# Substitutions in a nanobody against a Lactobacillaceae DUF1797 protein

This site on a DUF1797 family protein from Lactobacillaceae poses a problem of mixed chemistry. Its helices, strand and loops place arginines and glutamates beside leucines and aromatic rings, so a binder has to cover nonpolar surface without stranding charged groups away from water.

Target sequence: MSEETGTLLESIIRRLRAMQFDHRSEEQTRYFEQFGVEVCKVTLNQTTGEWTVQDARTAPAFCYDNMDMVAVAVYDALTEFKAVF

Starting nanobody (VHH): EVQLVESGGGLVQPGGSLRLSCAASGRTFGIDEMAWYRQAPGKGRELVAGINVADVTAYADSVKGRFTISRDNAKNTLYLQMNSLRPEDTAVYYCAAGEYSPDVDPRGRPIGIFYWGQGTLVTVSS

Folding the sequences together gives this model.
């Protein structure tokens, strides 16, 4: 067991950290997709530090002030994903 | 760079079974999902089944209940068990692996890097 493939949570956190450190705009947006299908949208307001997670355009967005809670919300969305193509 | 090599295709009668394998080699760290696609003659390539790094699976409606995707992380091998095969399953089957970059396009869509195998032919005919 040399280099592991990595975990889903590691992948999520890496992408959320990229949002935190991307200062090209005041608001950062990232879509999390799986098998070509959008699962959720994450936003970060760089001025206020507020995060939002919006599941697949069908649920209200939830606000967070903690990246750990955002990562949990994204993980849940990806693992509850049930798509038929 | 990741290389994918499919095997296990062949000729089988309707109602038969085949198991496809996809051996992955090279840098496999960072792969977020793997999948099987297929392409019938004159048709576009379509997703058949996918599996992510947390073992969440998804299936095309046309194969659900008949096909099973799985993987063996110790062997870096992806499988597709195909049961109750039908003539419309005839196609070249491709293994794919994808990783999502921390970079995104201007709209926030992930920039994905996808690797493809050469394909293995499955023919279902009496």
């Amino acid at each position: 067991m040399s280099e592991e493939t990595g975990t889903l949570l590691e992948s999520i956190i890496r992408r959320l950290r990229a949002m935190q450190f991307d200062h090209r705009s005041e608001e950062q947006t990232r879509y999390f997709e799986q098998f070509g299908v959008e699962v959720c949208k994450v936003t970060l307001n760089q001025t206020t530090g507020e995060w939002t997670v919006q599941d697949a355009r069908t649920a209200p967005a939830f606000c967070y002030d903690n990246m750990d809670m955002v990562a949990v919300a994204v993980y849940d969305a990806l693992t509850e994903f049930k798509a038929v193509f | 760079e990741v290389q994918l090599v499919e095997s296990g295709g062949g000729l089988v009668q309707p109602g038969g079974s085949l198991r496809l394998s996809c051996a992955a080699s090279g840098r496999t760290f960072g792969i977020d999902e793997m999948a099987w696609y297929r392409q019938a003659p004159g048709k576009g390539r379509e997703l058949v089944a996918g599996i992510n790094v947390a073992d969440v699976t998804a299936y095309a409606d046309s194969v659900k209940g008949r096909f099973t995707i799985s993987r063996d992380n110790a062997k870096n091998t992806l499988y597709l068990q195909m049961n109750s095969l039908r003539p419309e399953d005839t196609a070249v089957y491709y293994c794919a692996a994808g990783e999502y970059s921390p970079d995104v396009d201007p709209r926030g869509r992930p920039i994905g890097i996808f690797y493809w195998g050469q394909g293995t032919l499955v023919t279902v005919s009496s």

All structures and effects on binding described here are computed predictions, not laboratory measurements. Numbering is sequential along each chain rather than by an antibody scheme. Each candidate applies script-chosen substitutions to the working design, the best so far, and is compared with it.

## D32Q/V104Y/R109W

D32Q/V104Y/R109W is predicted to be deleterious. In the starting binder, D32 hydrogen-bonds to target S11, V104 rests against target R30, and R109 forms salt bridges with target E33 and E38. Tryptophan cannot replace that charge pairing, which may matter, but the candidate has no reliable pose to inspect.

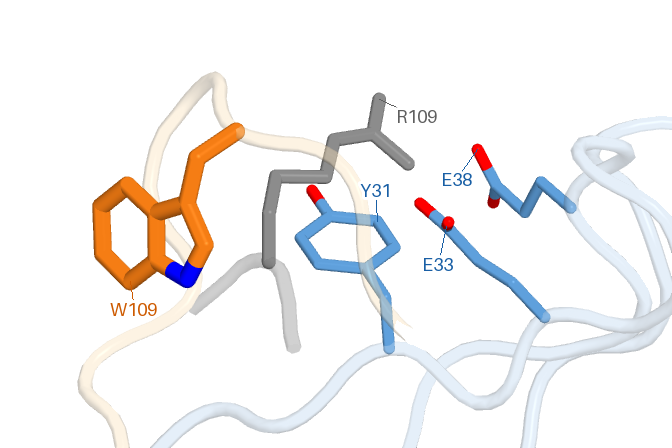
R109W is overlaid on the earlier pose, with the old side chain gray, the new one orange, and target Y31, E33 and E38 blue. Throughout, dashed lines are the polar contacts of just the one model drawn; only those that persist from model to model count as bonds in the text.

## D32S/A54M/A58L/V104W

D32S/A54M/A58L/V104W ranks worse. Binder A54 sits against target L8, and binder A58 against target F35 and F85. Larger side chains may crowd these spots, and serine may fall short of target S11, though the new binding geometry is uncertain.

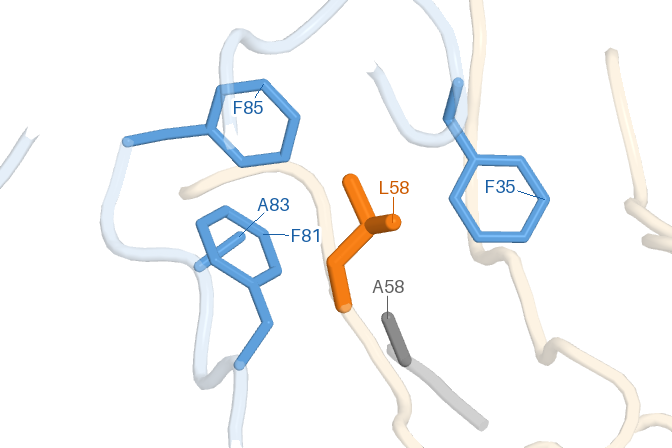
A58L is shown with target F35, F81, A83 and F85.

## N52W/V104Y/G108E/R109E

With N52W/V104Y/G108E/R109E, predicted binding is weaker, and the complex is poorly defined. In the working design, N52 hydrogen-bonds to target Q34, and G108 pairs backbone to backbone with target Y31. Both could be disturbed, while R109E would bring a negative charge toward the target's glutamates.

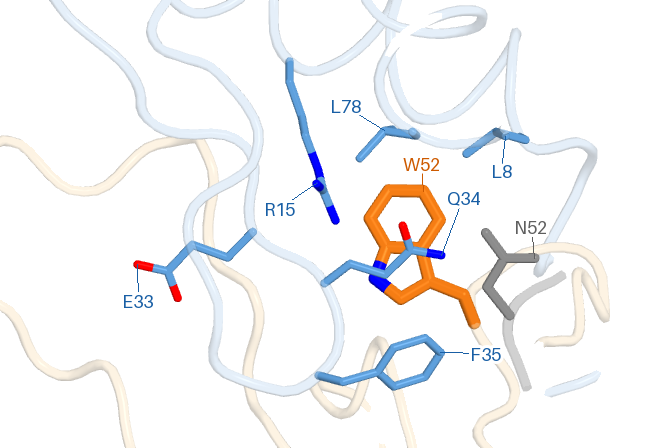
N52W appears among target L8, Q34, F35 and L78.

## F29S/Y100W/V104T/F114D

F29S/Y100W/V104T/F114D underperforms in silico, so the starting sequence remains the working design. There, F29 lies against target E4 and G6, Y100 against target R15 and V104 against target R30, while F114 makes no lasting contact. Without a dependable pose, the loss cannot be traced to one substitution.

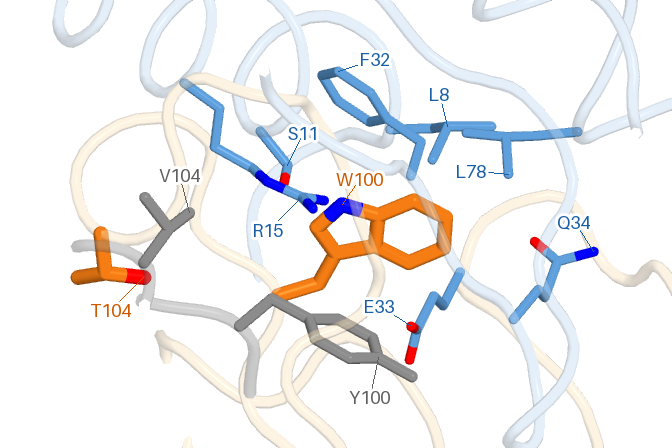
Y100W and V104T are overlaid on the earlier pose, with target S11, R15, F32 and E33.

## A35I/Y100W/P102T

A35I/Y100W/P102T ranks far better and becomes the working design. Binder I35 reaches target F35, as binder N52 now does too. W100 keeps the contact with target R15, adds target E33 and makes a backbone hydrogen bond to target R14. T102 touches target A18 as well as R14. Broader coverage of helix and strand plausibly explains the gain, but the credit cannot be divided, and Y100W also appears in the preceding, weaker-ranked candidate.

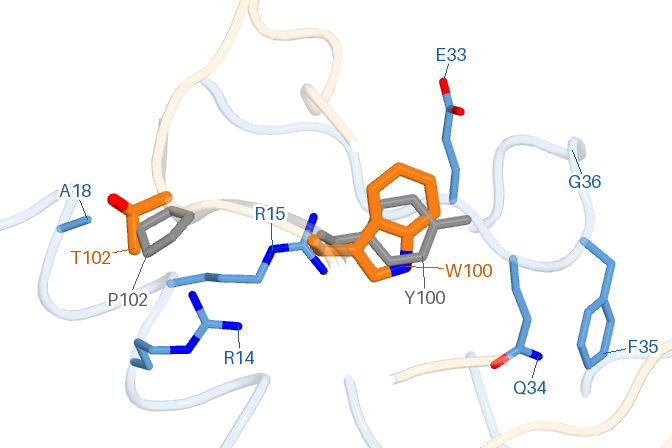
Y100W and P102T are shown with target R14, R15, A18 and E33.

## T28I/F29S/V53I/P110Y

Predicted binding is much stronger with T28I/F29S/V53I/P110Y, and all four are carried forward. Binder P110 meets target Y31 and E33, whereas Y110 lies against target R15, R30, Y31 and F32 and hydrogen-bonds to the R15 backbone. Tyrosine seems suited to bridging helix and strand, with a ring for packing and a hydroxyl at its tip.

The accompanying changes look smaller but may contribute. I28 sits more firmly on target E3, S29 only grazes the target, and I53 keeps valine's contacts with target T7 and L8.

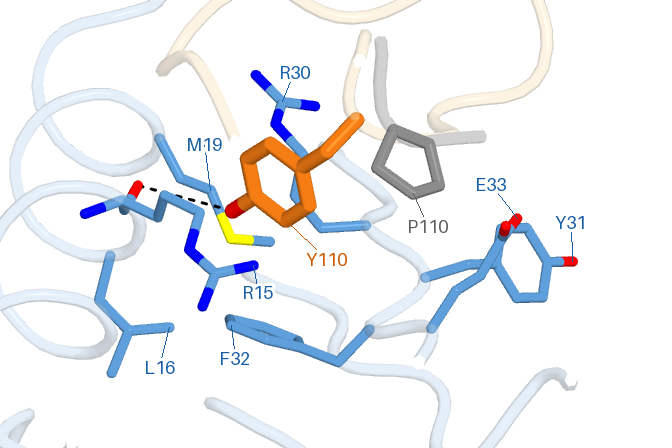
P110Y is shown with target R15, R30, Y31 and F32.

## D32M/E33M/N52L

D32M/E33M/N52L is predicted to be strongly deleterious. Binder D32, E33 and N52 hydrogen-bond to target S11, the F35 backbone and Q34, respectively. Nonpolar side chains cannot reproduce these bonds, a likely reason that no convincing complex emerges.

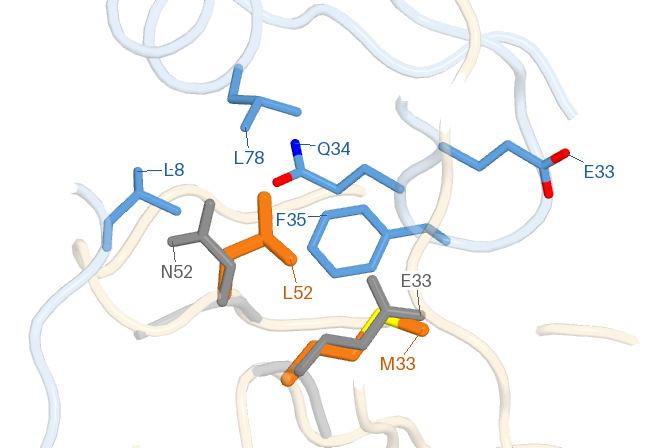
N52L and E33M are overlaid on the earlier pose, near target L8, Q34 and F35.

## S29D/E33R/Y110H

S29D/E33R/Y110H ranks far worse, and its placement is unresolved. E33R reverses the charge of the binder residue that bonds to the target F35 backbone. Histidine may be too short to bridge as Y110 does, and D29 adds an acid near the target's acidic N-terminus. Any of these could contribute.

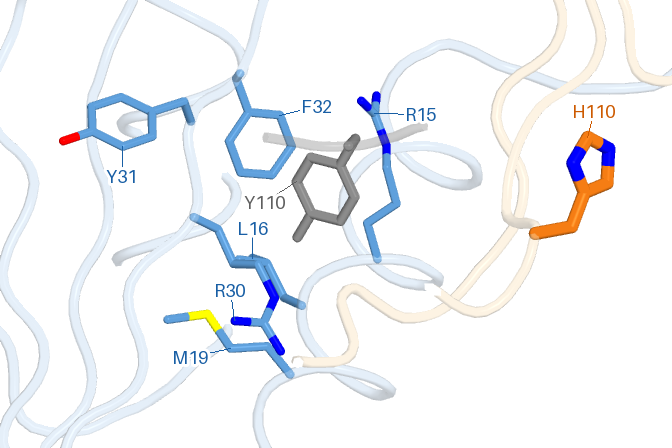
Y110H is overlaid on the earlier pose, among target R15, R30, Y31 and F32.

## I28T/I53S/T102V/R109N

Predicted binding is reduced by I28T/I53S/T102V/R109N. Binder N109 loses the salt bridge to target E33 and only brushes target Y31, T28 lets go of target E3, and Y110 loses its hydrogen bond. V102 keeps threonine's contacts. S53 trades packing for a hydrogen bond to the target L8 backbone and S29 gains contact with target E4, apparently too little to compensate.

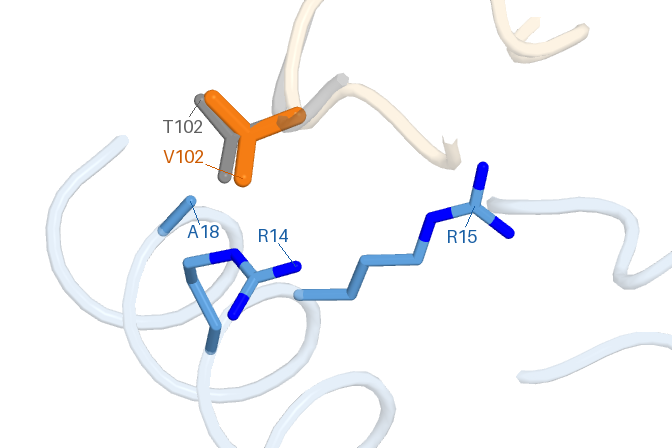
T102V is shown beside target R14, R15 and A18.

## V56Y/S101W/R109M

V56Y/S101W/R109M underperforms by a wide margin in silico. Binder V56 rests on target T79 and S101 skims target R15, so large rings may not fit there. Methionine also removes the charge that pairs R109 with target E33. With no trustworthy pose, both explanations remain tentative.

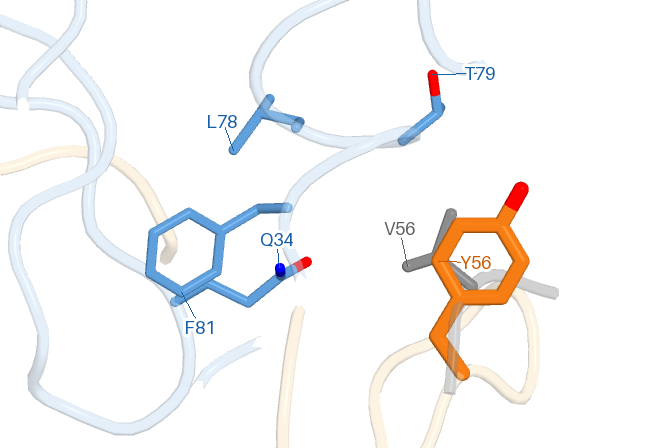
V56Y appears with target Q34, L78, T79 and F81.

## N52E/R107I

N52E/R107I makes predicted binding much weaker. Binder E52 still touches target Q34 and F35 but lacks the hydrogen bond to Q34, perhaps because a carboxylate cannot donate one as an amide can. I107, like the arginine, stays peripheral.

The changes spread along the binder: Y110 loses target F32 and its bond to the R15 backbone, and W100 exchanges target E33 for L8. A new backbone hydrogen bond between binder S101 and target R15 does not appear to offset this.

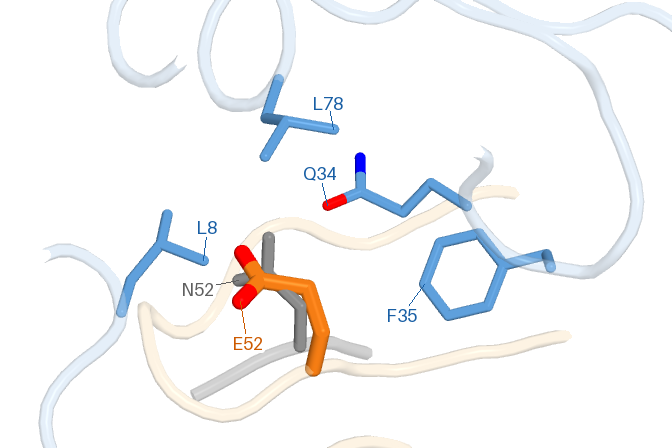
N52E is shown with target L8, Q34, F35 and L78.

## S101D/V104P/Y110D

S101D/V104P/Y110D is predicted to be highly deleterious and yields no reliable pose. Acids might seem a match for target R15 and R30, but Y110D removes the ring that lies against both. Proline at binder position 104, a contact for target R30, may also distort CDR3.

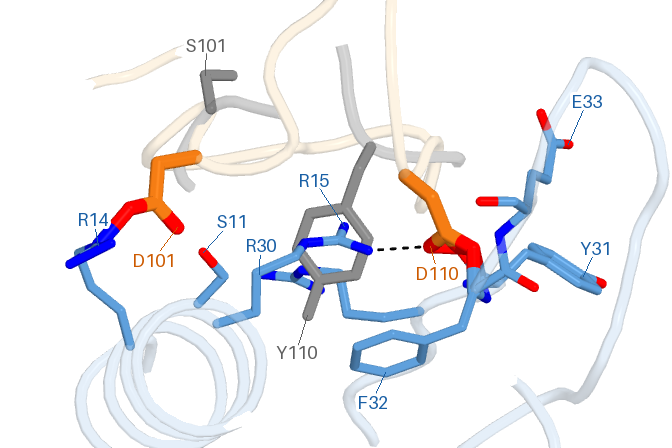
Y110D and S101D appear with target R14, R15, R30 and Y31.

## D55G/G98L

D55G/G98L outperforms the working design in silico and replaces it. Neither binder position contacts the target steadily before or after, and the contacts of binder I35 with target F35 and binder A60 with target F85 disappear. The contacts do not explain the gain, although an effect on loop shape is possible.

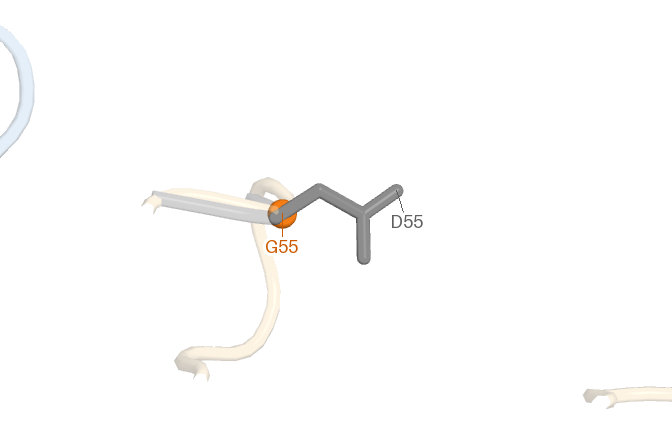
D55G is shown with no target residue close enough to draw.

## E33F/N52F/R107K/R109L

Predicted binding is sharply reduced with E33F/N52F/R107K/R109L. R107K is conservative, but the other substitutions remove the binder groups that hydrogen-bond to target F35 and Q34 and pair with target E33. The complex cannot be placed with confidence, suggesting that nonpolar bulk is a poor replacement here.

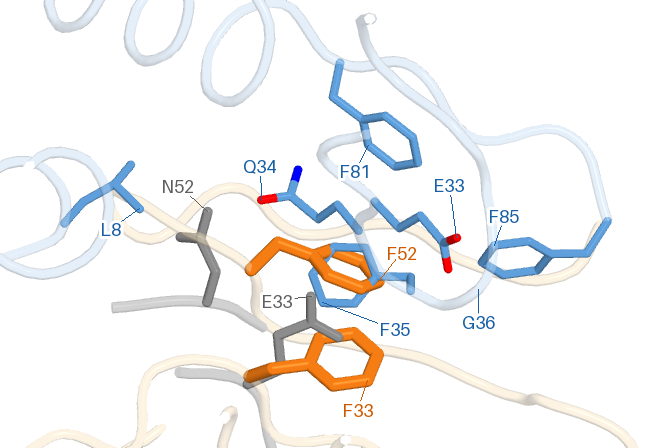
N52F and E33F are overlaid on the earlier pose, with target Q34, F35, F81 and F85.

## S29F/Y110D

S29F/Y110D ranks far worse. Binder D110 retains only a glancing contact with target R15, giving up tyrosine's packing and hydrogen bond, and binder T102 loses R15. The restored F29 meets target E4 and T5, and R109 gains a salt bridge to target E38, but the missing ring seems to outweigh both.

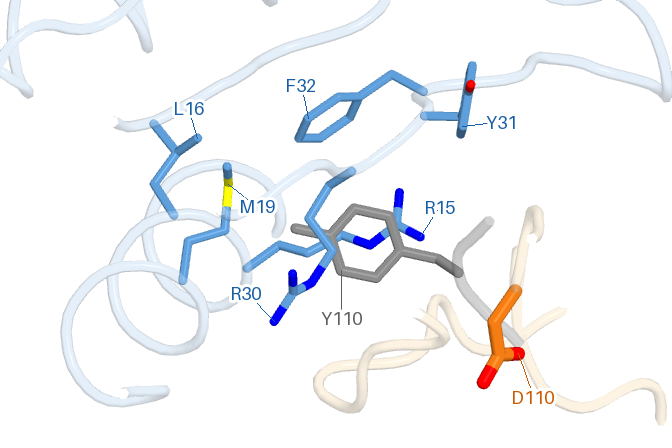
Y110D is shown with target R15, R30, Y31 and F32.

## I53V/Y110D

With I53V/Y110D, predicted binding is much weaker. Binder V53 keeps target T7 and L8, while D110 again only grazes target R15. W100 loses its bond to target R14, and T102 its contact with target R15. New links from binder S29 to target E3 and binder D103 to target R24 do not rescue the candidate. As the substitution shared with S29F/Y110D, Y110D is the likeliest cause.

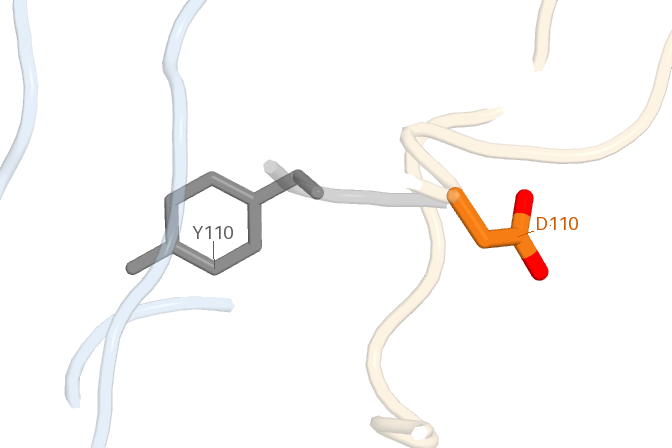
Y110D is shown with the old binder laid onto the new pose and no target residue near enough to draw.

## I31S/I51F/I53V/G108Q

I31S/I51F/I53V/G108Q underperforms heavily in silico, with no well-defined pose. Binder I31 and I51 have little or no target contact, and valine at 53 fits in earlier designs. G108Q may disturb the backbone pairing with target Y31, or I51F the nanobody's own packing.

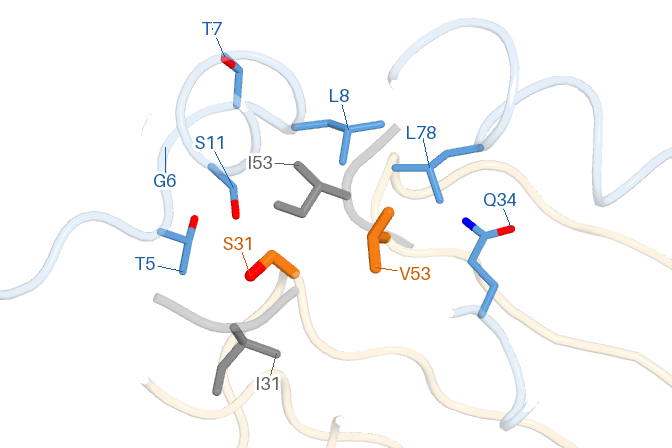
I53V and I31S appear with target T5, G6, T7, L8 and S11.

## I31Y/Y110L

I31Y/Y110L is predicted to be strongly deleterious. Binder position 31 stays off the target. L110 keeps target R15 and F32 but loses R30, Y31 and the hydrogen bond, while binder W100 loses its bond to target R14 and T102 slips off target R15. Hydrophobicity alone therefore seems insufficient at position 110.

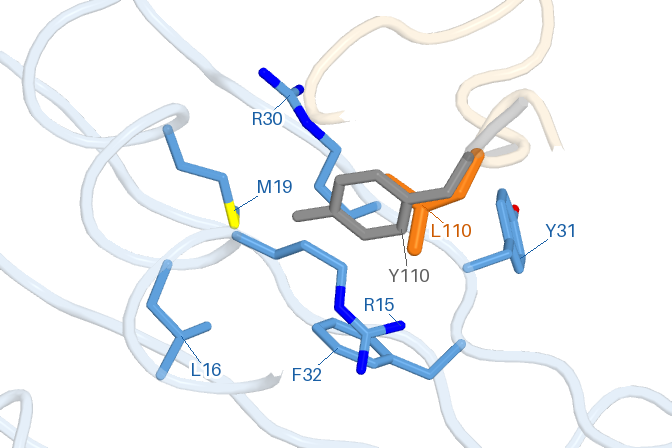
Y110L is shown with target R15, R30, Y31 and F32.

## T28I/F29S/A35I/V53I/D55G/G98L/Y100W/P102T/P110Y

The best design overall carries these substitutions. It ranks far better than the start, and its interface is predicted with confidence.

Final sequence: EVQLVESGGGLVQPGGSLRLSCAASGRISGIDEMIWYRQAPGKGRELVAGINIAGVTAYADSVKGRFTISRDNAKNTLYLQMNSLRPEDTAVYYCAALEWSTDVDPRGRYIGIFYWGQGTLVTVSS

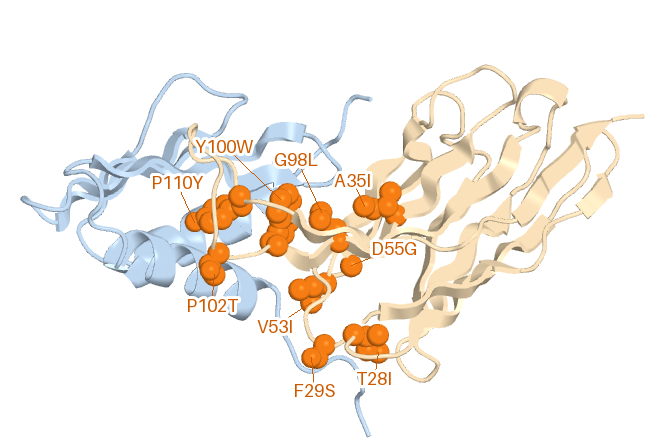
The whole complex shows the target in pale blue and the binder in pale orange, with side chains that differ from the start as orange spheres.

The predictions favor a CDR3 that spans the target's helix and strand. The best-supported choice is tyrosine at binder position 110, packing among target R15, R30, Y31 and F32 while bonding to the R15 backbone. A large aromatic W100 and a compact T102 cover the helix around target R14 and R15, though their separate contributions are unknown. Along the strand, the favored binder keeps glycine at 108 for backbone pairing and arginine at 109 opposite target E33.

The favored designs also retain the hydrogen-bonding side chains of binder D32, E33 and N52. Around them, small or aliphatic binder residues cover nonpolar surface: I53 and A54 at target L8, V56 at target T79, and L47 and A58 at target F35 and F85.

The predictions disfavor replacing Y110 with a shorter or acidic side chain, removing the charge of R109, making the polar contacts hydrophobic, and enlarging the small contact residues. These substitutions are all tested in combination, so each preference is an inference from the pattern across candidates.